# Fitting a minibinder to the doublecortin domain of oxygen-regulated protein 1

The starting design is a 75-residue minibinder that rests two helices and a loop against the doublecortin domain of human oxygen-regulated protein 1.

Target sequence: RSLVVFRNGDPKTRRAVLLSRRVTQSFEAFLQHLTEVMQRPVVKLYATDGRRVPSLQAVILSSGAVVAAGREPFKPGNYD

Starting binder: SLSLEEKKELYAEYIIDYIKSIKELEEKKKQKGKLSKEEQQQLEDNKQTLKEYENDKNGEYSLVDIEELKQQQQQ

Predicted starting complex, target first:
Amino acid sequence: RSLVVFRNGDPKTRRAVLLSRRVTQSFEAFLQHLTEVMQRPVVKLYATDGRRVPSLQAVILSSGAVVAAGREPFKPGNYD
Amino acid sequence: SLSLEEKKELYAEYIIDYIKSIKELEEKKKQKGKLSKEEQQQLEDNKQTLKEYENDKNGEYSLVDIEELKQQQQQ
Repeated sequence: RSLVVFRNGDPKTRRAVLLSRRVTQSFEAFLQHLTEVMQRPVVKLYATDGRRVPSLQAVILSSGAVVAAGREPFKPGNYD
Repeated sequence: SLSLEEKKELYAEYIIDYIKSIKELEEKKKQKGKLSKEEQQQLEDNKQTLKEYENDKNGEYSLVDIEELKQQQQQ
């Protein structure tokens, strides 16, 4: 029910985020919530191996961790 | 909100990151003979994104001289 969100390019910066109905009304609303949580623009999500996570369903089916990115490309790292 | 100068710097940084990522993935493919499925998809997506930024003459990325940045990354 919670998600670990890493900052793209900075695996030491991570936040636990609760997947409540309030913040999961749409993928766009979720990204806006993550923008507030991460204190920088979040417009896309990746899995920790760099696969794009394009939807809330993909977030829910994930391993419980995502990498939050702005417009920059995925940056490999030890997202653990 | 960001100033125009801050936006230019941020967008240039994004473009540089795309150019570097593409170069690193292409070098890896050349050295290793192949990329993983995830890496190949990243390479394709990054190339498409950079092309979209190059073609966006009326967008915020028009503030950045992408061809100049590409030449700087070849050194």

On the binder's first helix, Y14, D17 and Y18 cover the target loop from R71 to K75, while binder loop residue Y61 leans on target R71. On the second helix, E38 and Q42 meet another target loop at D49 and G50.

Every complex here is a computed model, so the outcomes are predictions, not measurements. Each variant makes substitutions in the incumbent, the best binder so far.

## 1. What does E38A+E60D do?

Binder E38 sits near target D49, another negative charge. E60, in the binder's loop, only grazes target R71.

Prediction: The pair is expected to help, and this variant becomes the incumbent. A38 packs against target D49, D60 forms a salt bridge with target R71, and binder Q42 gains a hydrogen bond to the D49 backbone. Less repulsion and better charge pairing could both contribute.

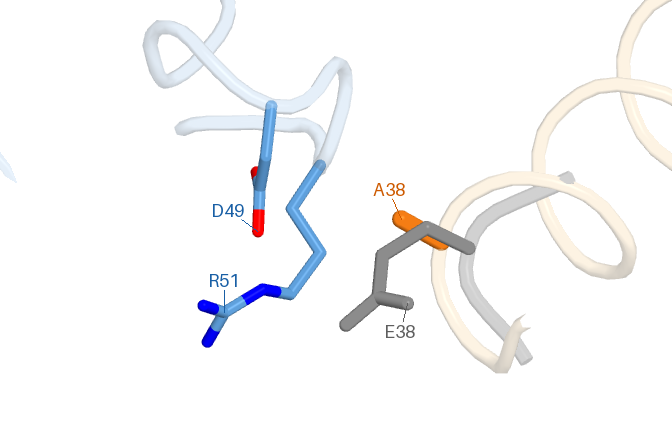
E38A beside target D49 and R51, with the old side chain gray, the new one orange and target residues blue. Here and below, any dashes link polar atoms that lie close in one sampled model; the text counts only contacts that most of the models share.

## 2. How does Y18F fare?

Binder Y18 hydrogen-bonds to the backbone of target R71 and lies against R71, E72 and P73. Phenylalanine removes only its hydroxyl.

Prediction: Predicted affinity is far lower. The binder cannot be placed with confidence, suggesting that the hydroxyl helps anchor it.

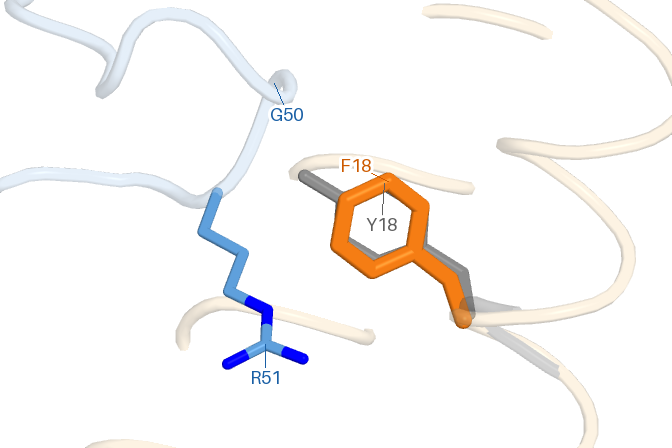
Y18F near target G50 and R51, with the old binder laid onto the new pose.

## 3. What about Y14F?

One helical turn away, binder Y14 rests on target R71 and E72.

Prediction: The substitution is predicted to diminish binding sharply. F14 keeps both contacts, while binder Y18 loses its packing on target R71 and binder Y61 gains a hydrogen bond to it. These small shifts do not readily explain the loss.

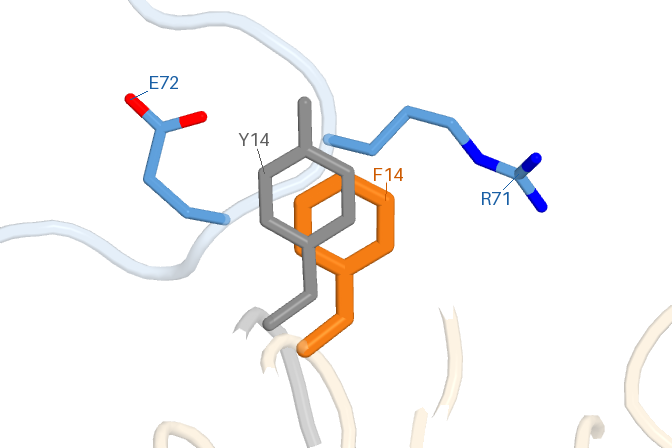
Y14F beside target R71 and E72.

## 4. What follows from Y53M?

Y53, on the binder's second helix, only brushes target R71. Methionine replaces its ring with a flexible chain.

Prediction: Predicted affinity increases, and M53 is carried forward. It makes no consistent target contact, but binder S21 now touches target P73, and binder A38 reaches target R51. The benefit may be indirect, through how the helices settle.

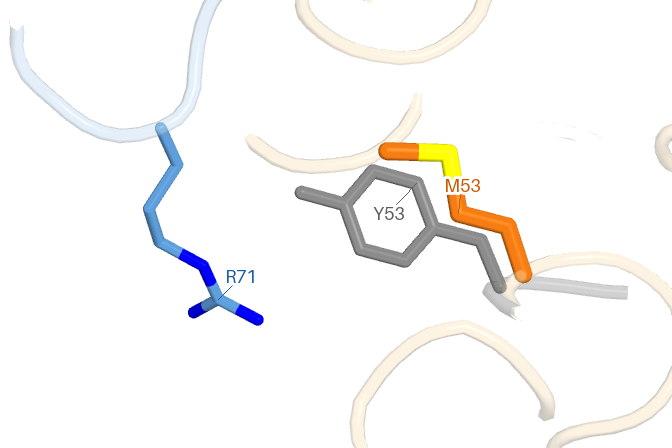
Y53M with target R71.

## 5. What does Y18L change?

In the incumbent, Y18 bonds to the target's R71 backbone and covers E72 and P73. Leucine is hydrophobic, with neither ring nor hydroxyl.

Prediction: Leucine is expected to hurt badly. The binder adopts a different pose in which L18 has no lasting target contact, so hydrophobicity alone seems insufficient here.

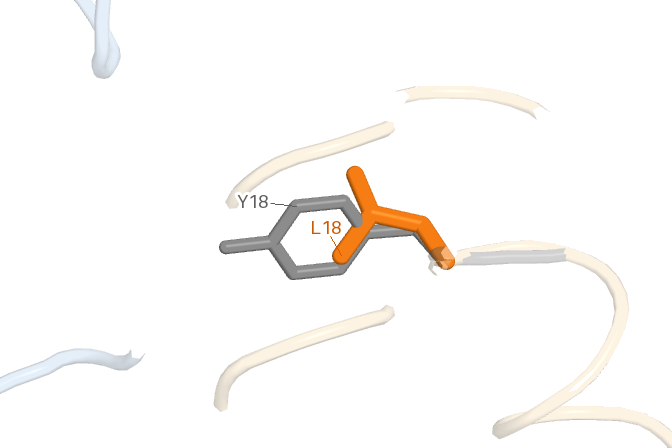
Y18L, with the old binder overlaid on the new pose and no target residue close enough to draw.

## 6. How does D60N play out?

Binder D60 pairs with target R71. Asparagine is similar in shape but neutral.

Prediction: Predicted affinity decreases steeply, and no reliable pose emerges. The negative charge probably helps hold this loop against the arginine.

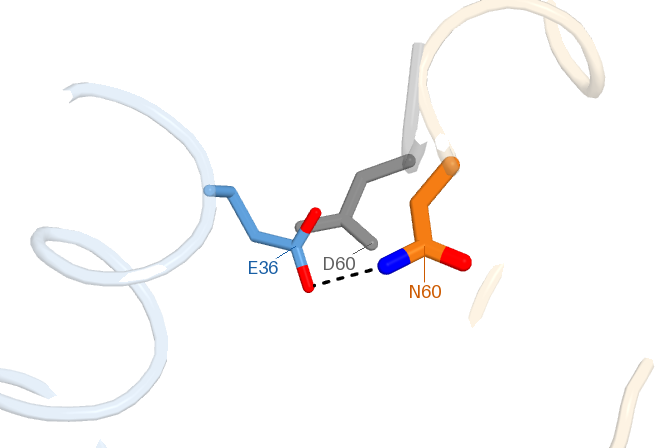
D60N near target E36, with the old binder superimposed on the new pose.

## 7. What happens with D17S?

On the binder's first helix, D17 touches target P73 and forms a salt bridge with target K75.

Prediction: Serine is predicted to be harmful. It still touches P73 but loses the salt bridge, a likely cost. Binder A38 also leaves target R51, while binder Q42 meets target Y46 and moves its hydrogen bond from the target backbone at D49 to G50.

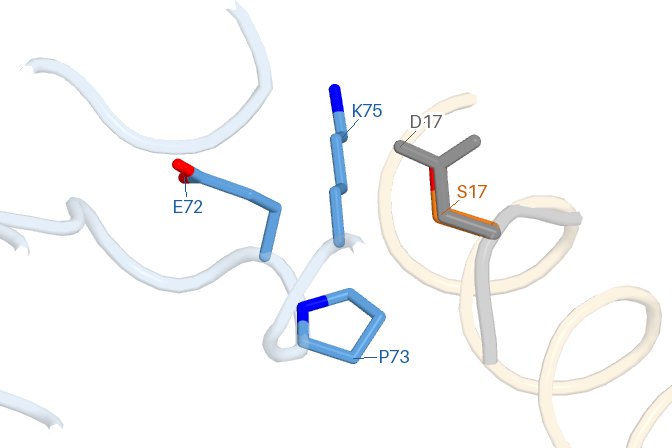
D17S with target E72, P73 and K75.

## 8. And with D17E?

Glutamate keeps the charge that binder D17 presents to target K75, beside P73, and adds one carbon.

Prediction: Predicted affinity is lower. Both contacts survive, and binder Y18 even gains a hydrogen bond to the target's E72 backbone. Aspartate's shorter reach may fit better, but the contacts do not show why.

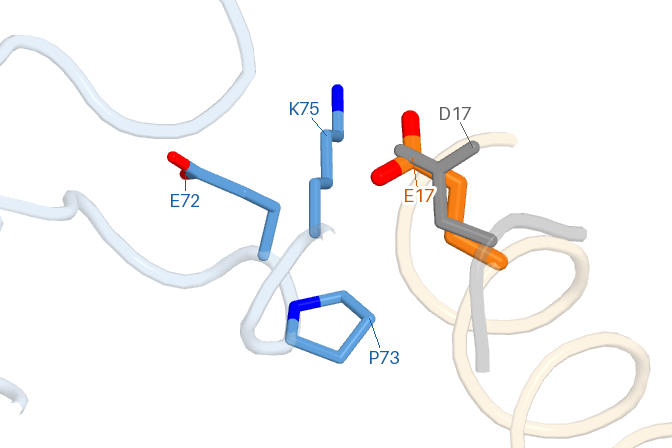
D17E with target E72, P73 and K75.

## 9. What does Q41Y do?

Q41, on the binder's second helix, lightly touches target R51 and R52.

Prediction: Tyrosine is predicted to diminish binding greatly. It packs against and hydrogen-bonds to target R51, binder Q42 bonds to the target's F74 backbone, and binder D45 pairs with target R52. However, binder D17, S21 and A38 lose their respective contacts with target K75, P73 and R51. Accommodating the ring may disturb more valuable interactions.

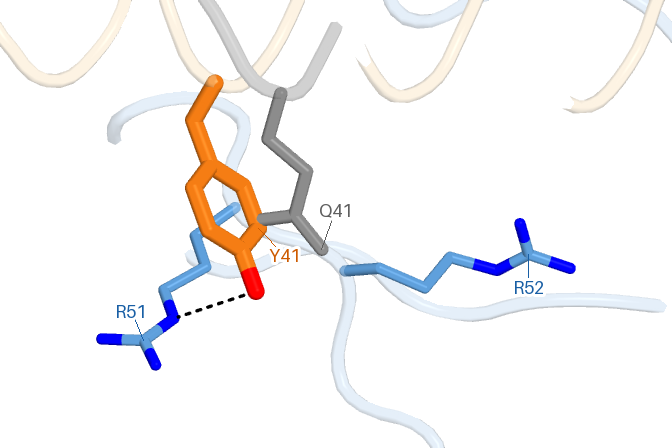
Q41Y beside target R51 and R52.

## 10. How does D17W fare?

Binder D17 is a small acid beside target P73 and K75, whereas tryptophan is large and neutral.

Prediction: This swap is expected to hurt severely. The binder's placement becomes uncertain, plausibly because added bulk compounds the loss of the salt bridge.

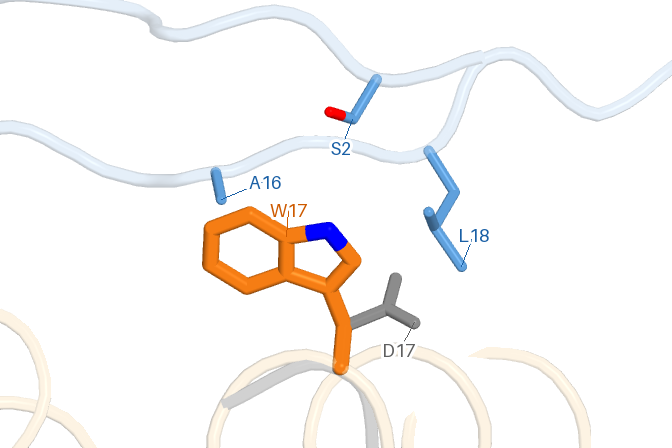
D17W near target S2, A16 and L18, with the old binder laid onto the new pose.

## 11. What comes of Y18I+Y61D?

Binder Y18 holds the target's R71 to P73 stretch, while the incumbent's Y61 only skims R71.

Prediction: Together they are predicted to be harmful. In the altered pose, I18 has no stable target partner and D61 just grazes target P73. Losing Y18 is a plausible cause, though the two effects cannot be separated.

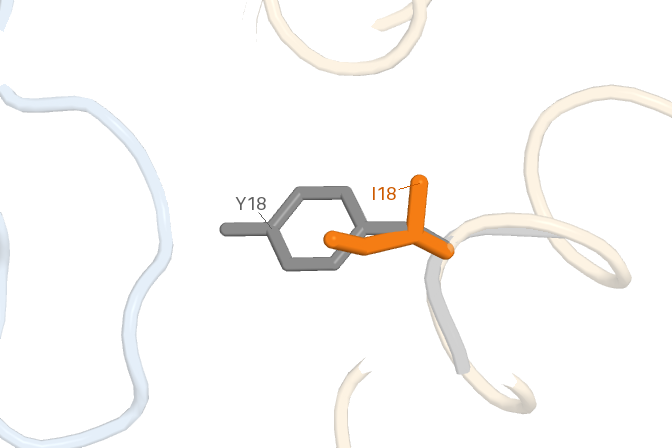
Y18I, with the old binder overlaid on the new pose and no target residue near enough to show.

## 12. What about D60E?

Binder D60 forms a salt bridge with target R71. This substitution restores the starting glutamate.

Prediction: The change is predicted to be harmless but no improvement, so D60 stays. E60 keeps the bridge, although binder A38 loses target R51 and binder Q42 loses target D49 and G50. Charge seems to matter more than length here, hinting that E38A supplies much of the first variant's gain.

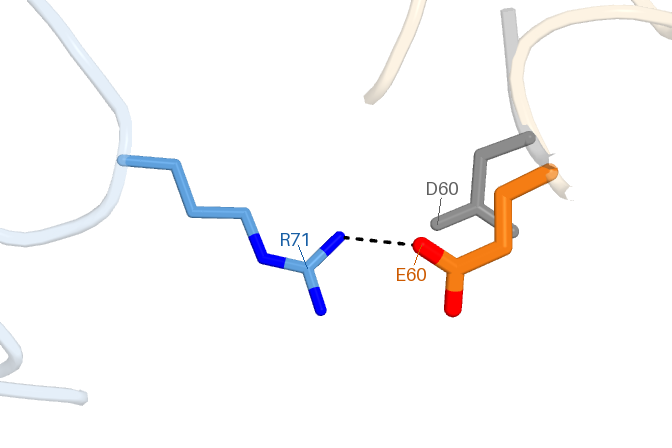
D60E beside target R71.

## 13. What happens with Q41W?

Binder Q41 makes only glancing contact with target R51 and R52. Tryptophan puts a double ring there.

Prediction: Predicted affinity is much lower, with no dependable pose. As with tyrosine, the ring may be too bulky for this spot.

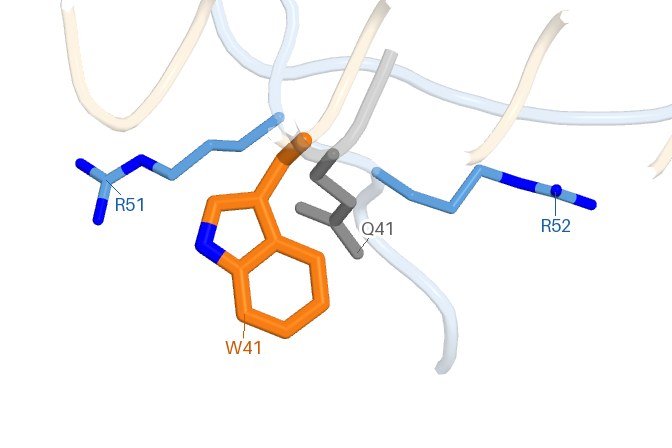
Q41W with target R51 and R52.

## 14. How does S21M+Q41Y play out?

Binder S21, on the first helix, rests on target P73, while binder Q41 skirts target R51 and R52.

Prediction: The combination is predicted to be very harmful. M21 touches target P73 and P76, Y41 meets target R51, and binder D45 pairs with target R52. Yet binder D17 and D60 lose their salt bridges, and A38 loses target R51. Q41Y alone is already expected to hurt greatly, so methionine's effect is unclear.

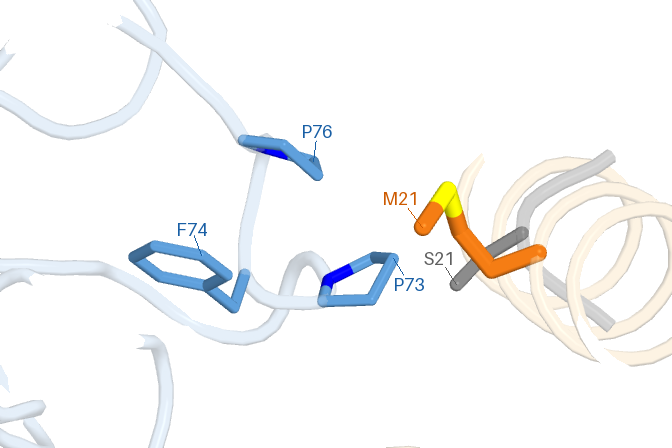
S21M with target P73, F74 and P76.

## 15. What does Q41E change?

Binder Q41 sits at the edge of target R51 and R52. Glutamate adds a negative charge at similar size.

Prediction: Predicted affinity is essentially unchanged, and Q41 stays. E41 only brushes target R51. Binder D45 gains a salt bridge to target R52, perhaps offset by binder S21 and A38 losing their packing on target P73 and R51.

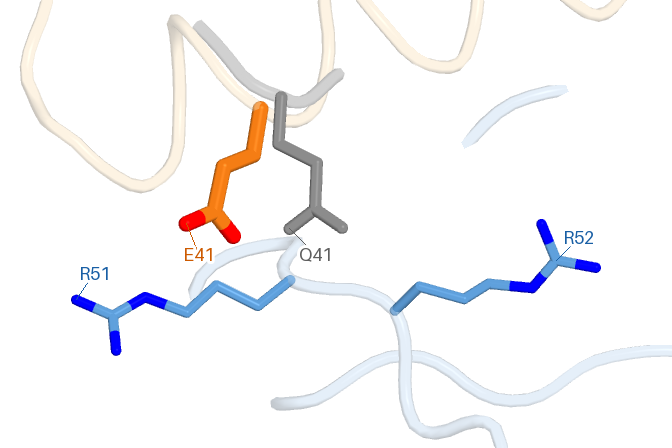
Q41E beside target R51 and R52.

## 16. What follows from Y18W?

Binder Y18 combines packing on target E72 and P73 with a hydrogen bond to the R71 backbone. Tryptophan is also aromatic, but larger.

Prediction: Predicted affinity decreases sharply. The binder shifts, leaving W18 in faint contact with target G50 and R51. The original site appears to need tyrosine's particular shape and hydroxyl.

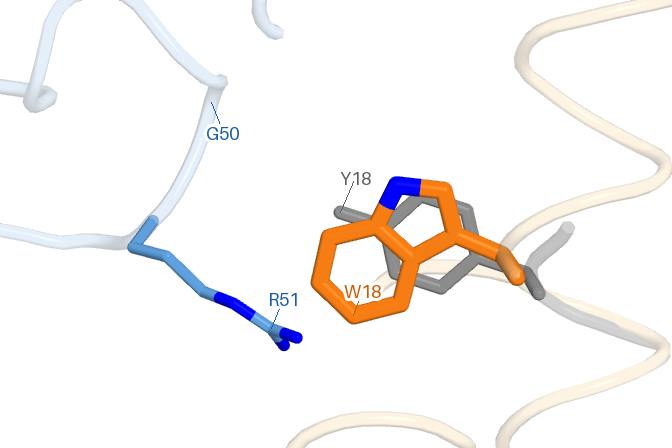
Y18W near target G50 and R51, with the old binder superimposed on the new pose.

## 17. How does Y61W fare?

Y61, next to D60 in the binder's loop, makes marginal contact with target R71.

Prediction: Tryptophan is expected to hurt greatly, and the model finds no convincing pose. A larger ring might disturb the neighboring salt bridge, but tyrosine's light contact does not explain the result.

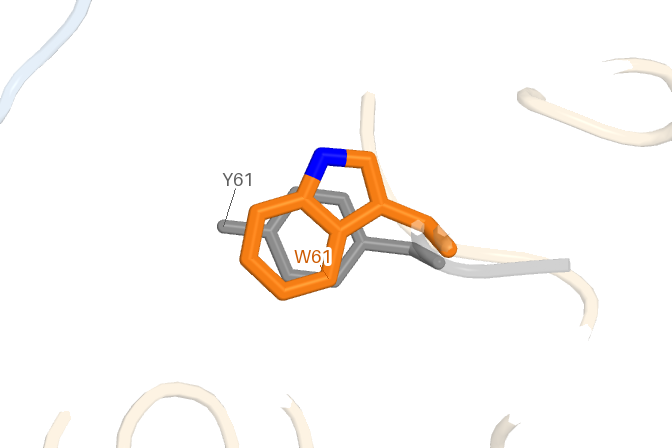
Y61W, with the old binder laid onto the new pose and no target residue within drawing range.

## 18. What does K37E do?

K37, on the binder's second helix, has no persistent target contact. Glutamate reverses its charge.

Prediction: The reversal is predicted to boost binding slightly, making this variant the incumbent. E37 forms a salt bridge with target R51, a likely source of the gain, since lysine would repel that arginine.

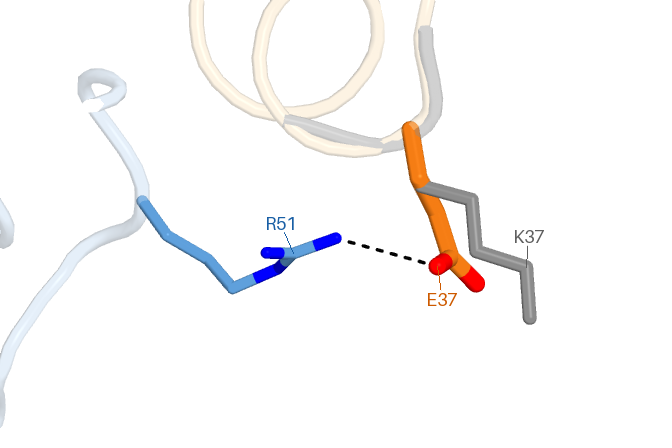
K37E beside target R51.

## What this target wants from a binder

The best design carries K37E+E38A+Y53M+E60D. Its predicted affinity is far higher than the starting design's, and its interface is modeled with moderate confidence.

Final binder: SLSLEEKKELYAEYIIDYIKSIKELEEKKKQKGKLSEAEQQQLEDNKQTLKEMENDKNGDYSLVDIEELKQQQQQ

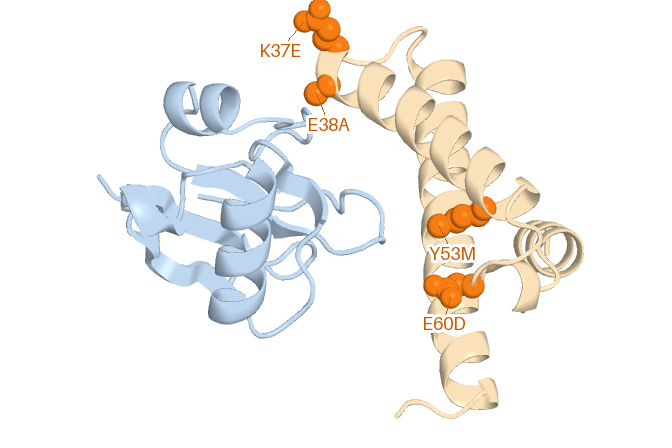
The final complex, with the target pale blue, the binder pale orange and side chains that differ from the start as orange spheres.

Along the target's R71 to K75 loop, the predictions favor tyrosines at binder positions 14 and 18, with Y18 bonding to the target backbone. They also favor aspartate at binder position 17 for target K75, and either acid at position 60 for target R71.

Facing the target's D49 to R52 loop, they favor an acid at binder position 37 and a small, neutral residue at 38. Position 41 tolerates glutamine or glutamate, and the final Q41 hydrogen-bonds to the target's R52 backbone. Methionine at binder position 53 is expected to help indirectly.

The predictions argue against replacing Y14 or Y18, neutralizing D17 or D60, or introducing larger aromatic side chains at binder positions 17, 41 or 61. Extra contacts appear to be a poor trade when they cost the salt bridges to target R71 or K75.